Side-chain changes in a minibinder against CheB

A valine near the end of the target chain stands out at this site, since the starting binder meets both its side chain and its backbone. The target is the chemotaxis response regulator CheB from Oxalobacteraceae, possibly a single domain of it, and the binder is a helical protein of 76 residues.

Target sequence: MEQLQKIATPSTFTCPECQGTLWELREPQPQRFRCHTGHSFMARILGELQHEKAEDAIWAAVRALQEKEQLFASLAAKATAWLHPGAASEYTQKARQAREQAELLKRVLLA

Starting binder: SNEEMDELLQSVIRAIKKGAPLSEIVKMLKELFKIVEDEETAAKIVVQLVKVADGNPELLEEIIEAFQEWRKEKKS

Folding the sequences together gives this model.
């Protein structure tokens, strides 16, 4: 706990292994980061891991939005079958919005 | 700082929910992304903003473009 404060300053980055704060070591180089539990990363490797975590977060959101689209599409079909056109229209619109959001996020992943 | 980032993010969310003009929200987005340092945080912000901007396709495009520009600058 106090040992990191002697040799490092806190950064805005989070440890990919333990989710704790990464501290930037005050060493001249190479630029390194260390968490409270002792995980250590060179700056370049940390950048690569942060990129992977960003892609994972976006993919998780895409999957959740695709599931939302499927749910509301199913509800729209049921509302249509039971002759509830107002509900069917609402569910259809929600499904389309979820699909559009998922497609926008996928553009980030494909760039 | 993380506190400054959180305050600005909440200001963007409030502006979206109030239906502020698109140009105002875009300016706030640019200021927010100027202070974001890591890509995981930027991605989580984008996901949150896409959900809040539901039903506003012009704003959704601006959010994605701001993130894409941020990523390109960080990789340059």
């Amino acid at each position: 706990m106090e040992q990191l404060q002697k040799i490092a300053t806190p950064s805005t980055f989070t440890c990919p292994e333990c989710q704790g704060t990464l501290w930037e070591l005050r060493e001249p180089q190479p630029q390194r980061f260390r968490c409270h539990t002792g995980h250590s990363f060179m700056a370049r490797i940390l950048g690569e891991l942060q990129h992977e975590k960003a892609e994972d977060a976006i993919w998780a959101a895409v999957r959740a939005l695709q599931e939302k689209e499927q749910l509301f599409a199913s509800l729209a079909a049921k509302a249509t079958a039971w002759l509830h056109p107002g509900a069917a229209s609402e569910y259809t619109q929600k499904a389309r919005q979820a699909r559009e959001q998922a497609e926008l996020l996928k553009r980030v992943l494909l760039a | 700082s993380n506190e400054e980032m959180d305050e600005l993010l909440q200001s963007v969310i409030r502006a979206i929910k109030k239906g502020a003009p698109l140009s105002e929200i875009v300016k706030m987005l640019k200021e927010l992304f100027k202070i974001v340092e890591d890509e995981e945080t930027a991605a989580k912000i984008v996901v949150q903003l896409v959900k809040v901007a539901d039903g506003n396709p012009e704003l959704l495009e601006e959010i994605i473009e701001a993130f894409q520009e941020w990523r390109k600058e960080k990789k340059s």

All structures and shifts in binding described here come from computation, and none is measured. Each step is compared with the incumbent, the best design so far.

Step 1. I64A gives a poorer predicted binder. Ile64, on binder helix 4, rests against the target's Leu104 and Val108, and the alanine variant cannot be placed reliably. A methyl group is probably too small to cover this hydrophobic patch.

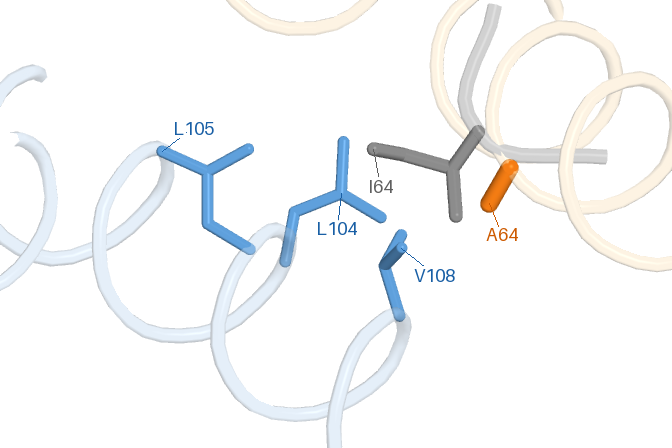
I64A, with the old side chain in gray, the new one in orange and target Leu104, Leu105 and Val108 in blue. Dashes in these pictures mark polar contacts in a single prediction; the text follows the consensus of the predictions, so the two can differ.

Step 2. With R71E, the modelled interface deteriorates. Arg71 on helix 4 forms a salt bridge with target Glu55 and a hydrogen bond to the backbone of target Val108. The variant's placement is uncertain, plausibly because glutamate cannot donate that bond and would repel Glu55.

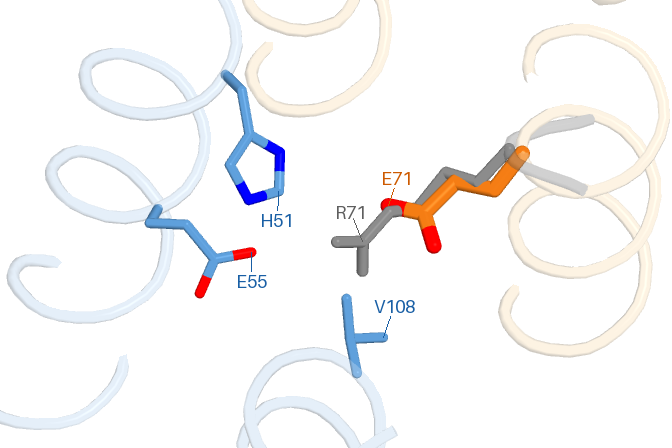
R71E, overlaid on the incumbent's pose, with target His51, Glu55 and Val108.

Step 3. F67K is inferior by the score. Phe67 on helix 4 lies against target Ile58 and Val108, whereas the lysine variant has no dependable binding geometry. Putting a charge among these nonpolar side chains is likely to be costly.

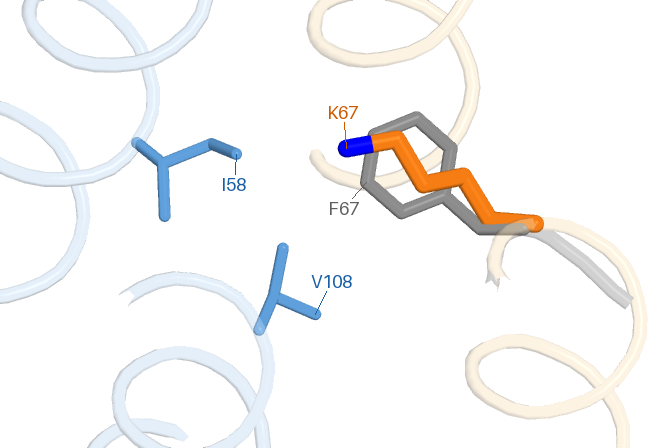
F67K, superimposed on the incumbent's pose, beside target Ile58 and Val108.

Step 4. E39V makes a poorer predicted binder. Glu39 on helix 3 hydrogen-bonds to target His51 and touches both it and Ala54, although it sits near the like charge of target Glu55. Valine leaves the complex ill-defined, suggesting that the hydrogen bond is worth more than relief from that repulsion.

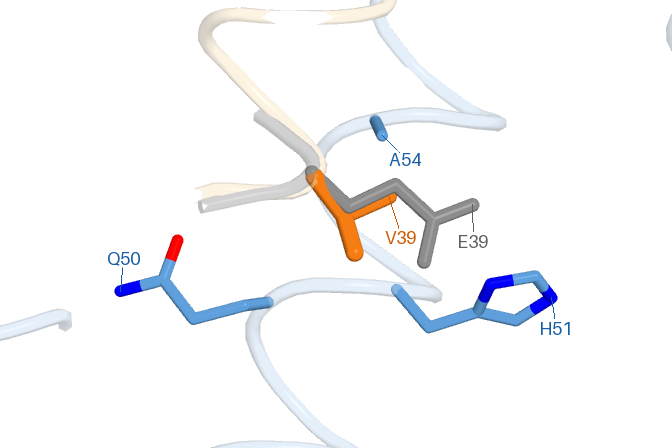
E39V with target Gln50, His51 and Ala54.

Step 5. The modelled interface deteriorates under F67L. Leucine keeps the position hydrophobic, yet no convincing arrangement replaces the packing of Phe67 against target Ile58 and Val108. The size or flat shape of the ring may matter as well.

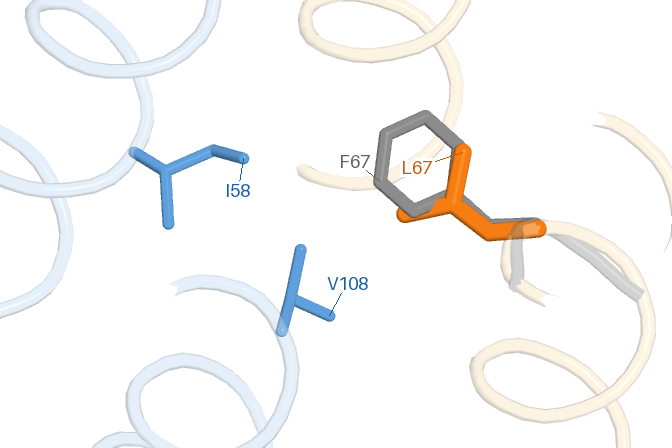
F67L, laid over the incumbent's pose, with target Ile58 and Val108.

Step 6. By the score, E40R is inferior. Glu40 on helix 3 lies along target Lys53, and with arginine the binder's position becomes doubtful. Repulsion between the two positive side chains is a reasonable explanation.

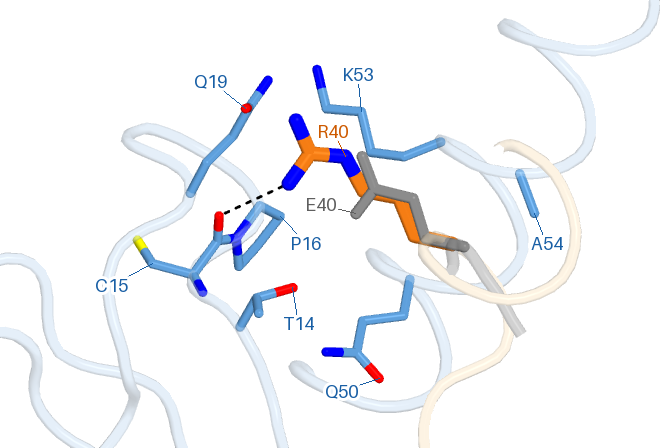
E40R among target Pro16, Gln19, Gln50, Lys53 and their neighbours.

Step 7. R71T yields a poorer predicted binder. Threonine is probably too short to reach target Glu55 or the Val108 backbone as arginine does, and no clear binding mode emerges. Since a neutral replacement also loses, repulsion alone seems not to account for step 2.

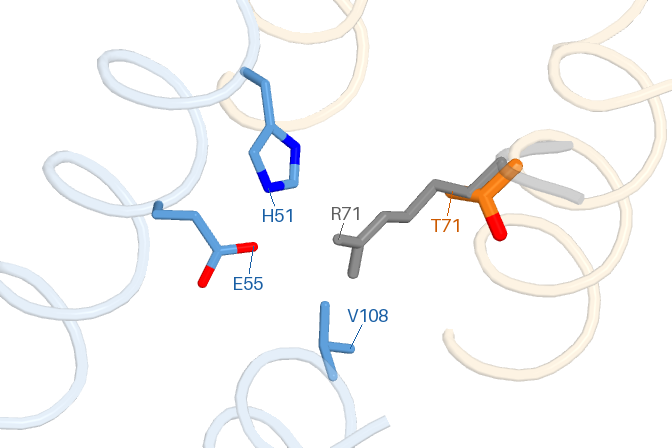
R71T, overlaid on the incumbent's pose, near target His51, Glu55 and Val108.

Step 8. With V50L, the design is inferior by the score. Val50 on helix 3 sits against target Gln101, while the leucine variant has no trustworthy placement. The longer side chain may crowd this spot, but the contacts do not establish that.

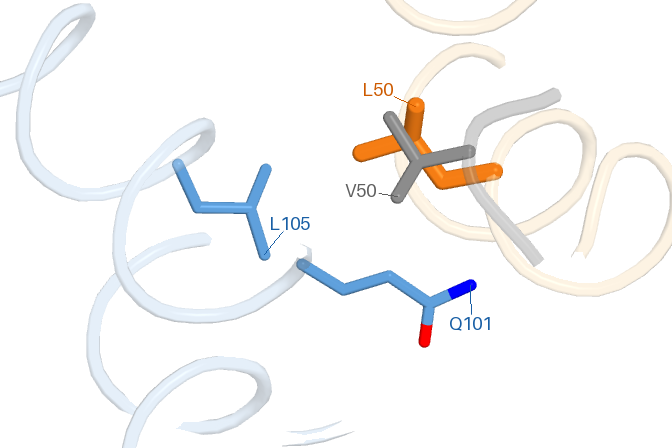
V50L beside target Gln101 and Leu105.

Step 9. E39M causes the modelled interface to deteriorate. Methionine has roughly the reach of glutamate but is a poor substitute in the hydrogen bond to target His51, and the docking is unresolved. Together with valine, it points to a need for a polar tip here.

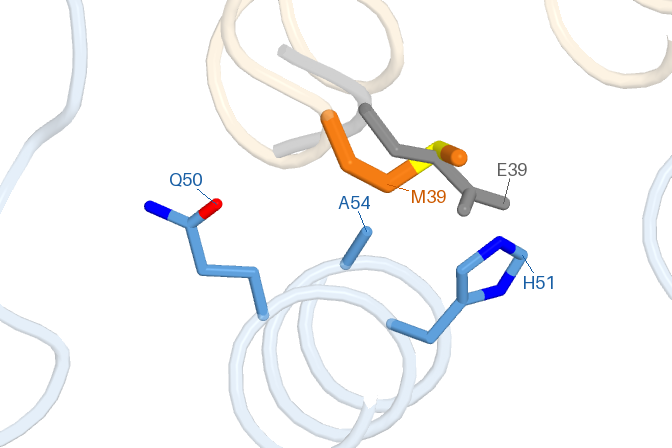
E39M with target Gln50, His51 and Ala54.

Step 10. V46L gives a better predicted binder and is carried forward. Val46 on helix 3 only grazes target Leu105, whereas leucine settles against both Leu105 and Val108. The backbone of binder Val50 also gains a hydrogen bond to target Gln101. The extra carbon appears to fill spare room over the hydrophobic patch.

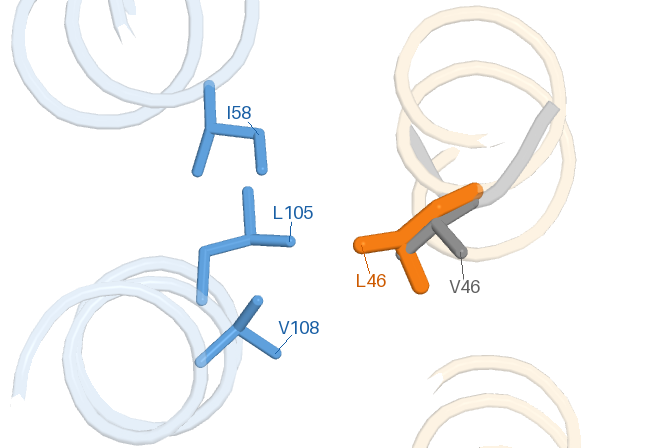
V46L facing target Ile58, Leu105 and Val108.

Step 11. D54N is about level by the score, so the incumbent stays. Asp54, in a binder loop, touches target Gln97 and hydrogen-bonds to Gln101; asparagine touches and hydrogen-bonds to both. An added bond between neutral polar groups may do little more than replace bonds to water.

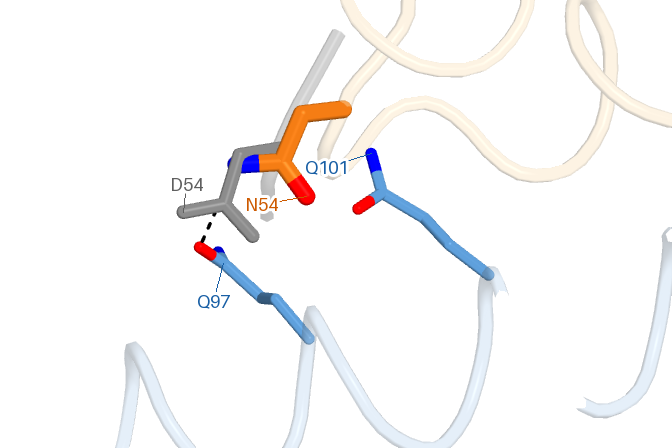
D54N with target Gln97 and Gln101.

Step 12. E61W produces a far poorer predicted binder. Glu61 on helix 4 forms a salt bridge with target Arg107, and the tryptophan variant cannot be positioned with any assurance. Losing the charge pair and accommodating a bulky ring probably both contribute.

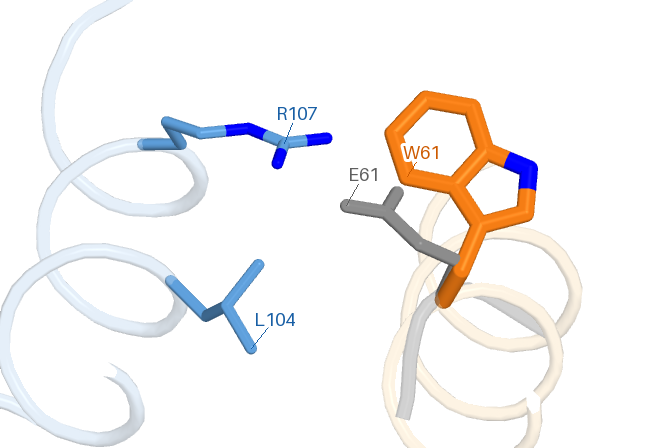
E61W, superimposed on the incumbent's pose, with target Leu104 and Arg107.

Step 13. The modelled interface improves with E40Y, which joins V46L in the incumbent. Tyrosine keeps the contact that glutamate has with target Lys53, and also reaches Gln19 in a target loop, touching it and forming a hydrogen bond. The ring and hydroxyl seem to provide reach without the positive charge of the arginine in step 6.

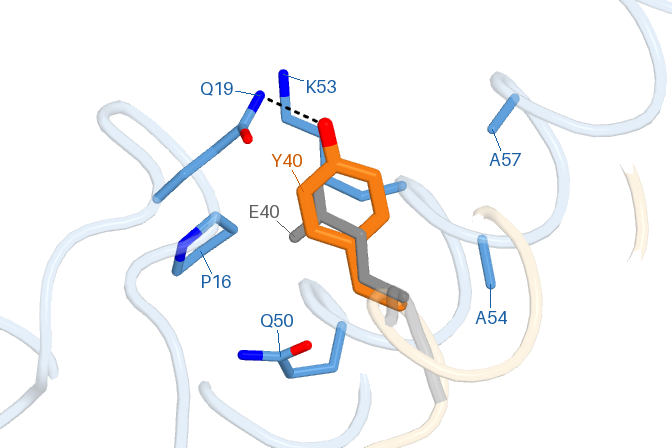
E40Y among target Pro16, Gln19, Gln50, Lys53 and nearby residues.

Step 14. E39D is markedly inferior by the score. Glu39 bonds to target His51 and lies against it and Ala54, while the aspartate variant finds no definite fit. The charge is unchanged but the side chain is one carbon shorter, so the carboxylate probably has to extend fully to meet the histidine.

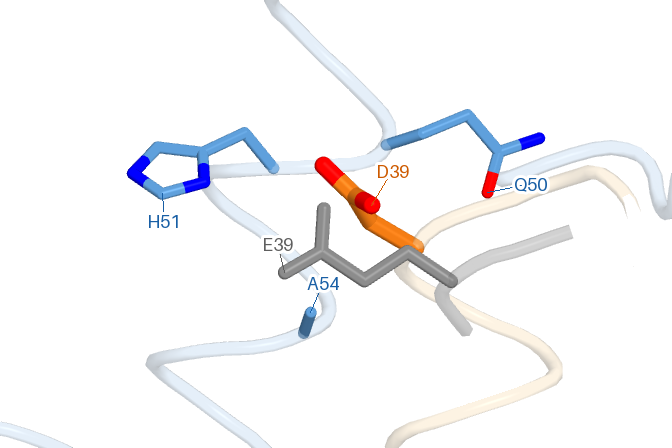
E39D beside target Gln50, His51 and Ala54.

Step 15. E61F results in a poorer predicted binder. The salt bridge to target Arg107 disappears, and phenylalanine makes no consistent contact with the target in return. Both aromatic replacements lose, which suggests that the negative charge is what this position contributes.

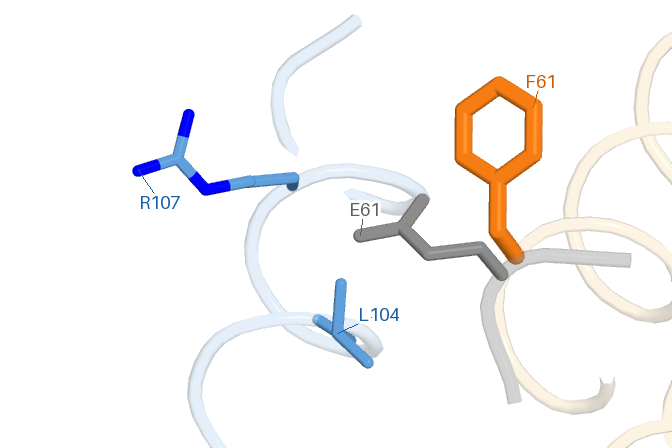
E61F with target Leu104 and Arg107.

Step 16. F67Y leaves the score essentially unchanged and is not kept. In the incumbent, Phe67 rests on target Val108, and tyrosine does the same, although binder Gln68 loses its own contact with that valine. Set beside lysine and leucine, this suggests that the aromatic ring is the useful feature and the hydroxyl brings no net benefit.

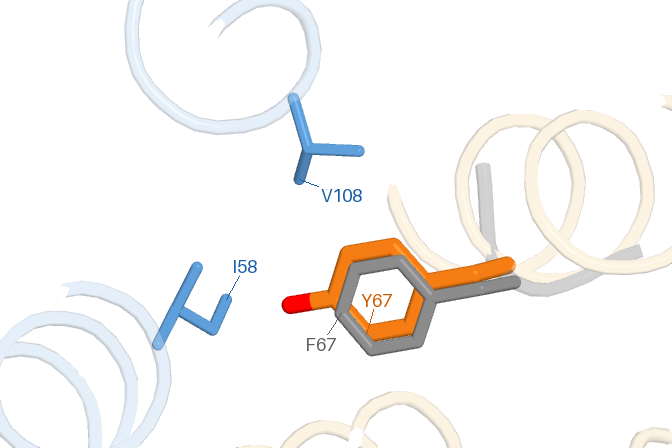
F67Y near target Ile58 and Val108.

Step 17. D54E is superior by the score and enters the incumbent. At this stage Asp54 touches and hydrogen-bonds to target Gln101. Glutamate gives up that bond, lies along target Gln97 and Gln101, and forms salt bridges with target Lys68 and Lys94; binder Leu60 also gains contact with target Glu100. The longer side chain apparently carries the charge to lysines that neither aspartate nor asparagine engages.

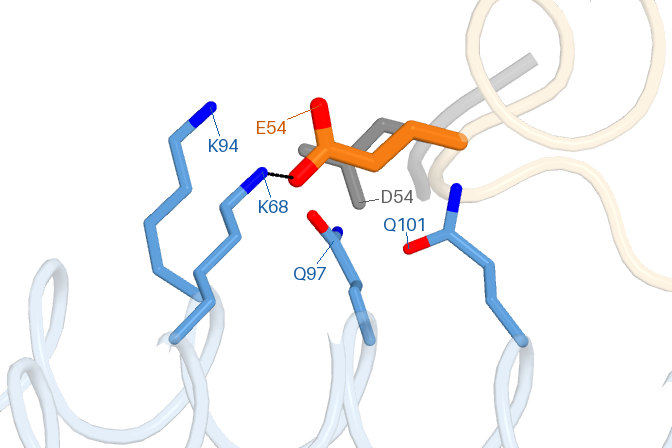
D54E with target Lys68, Lys94, Gln97 and Gln101.

The best design overall is V46L/E40Y/D54E, a far better predicted binder than the start, with a confidently modelled interface.

Final binder: SNEEMDELLQSVIRAIKKGAPLSEIVKMLKELFKIVEDEYTAAKILVQLVKVAEGNPELLEEIIEAFQEWRKEKKS

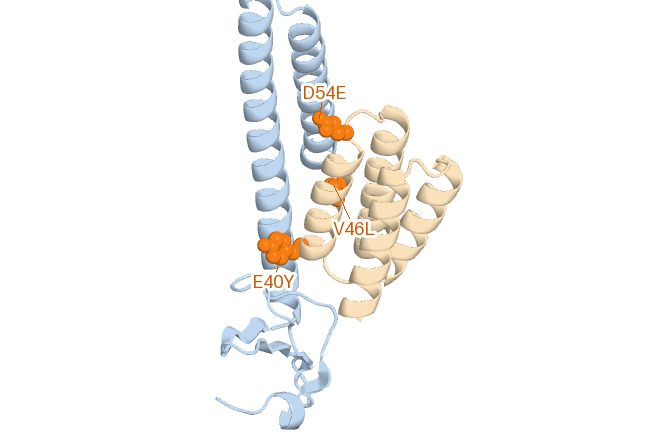
The whole final complex, with the target in pale blue, the binder in pale orange and the V46L/E40Y/D54E side chains as orange spheres.

The predictions favor a binder that closely covers the target's hydrophobic patch of Ile58, Leu104, Leu105 and Val108. On the binder, that means leucine at 46, isoleucine at 64 and an aromatic ring at 67, with valine preferred to leucine at 50.

Around this core, they favor polar side chains long enough to reach their partners. Binder Glu39 meets target His51, Tyr40 meets target Gln19, Glu54 meets target Lys68 and Lys94, and Glu61 meets target Arg107. Binder Arg71 holds the backbone of target Val108, though its initial salt bridge is absent from the final model. The changes to avoid are those that shrink or charge the hydrophobic contacts, put a positive charge beside target Lys53, or replace the long charged side chains at binder positions 39, 61 and 71 with shorter or nonpolar ones.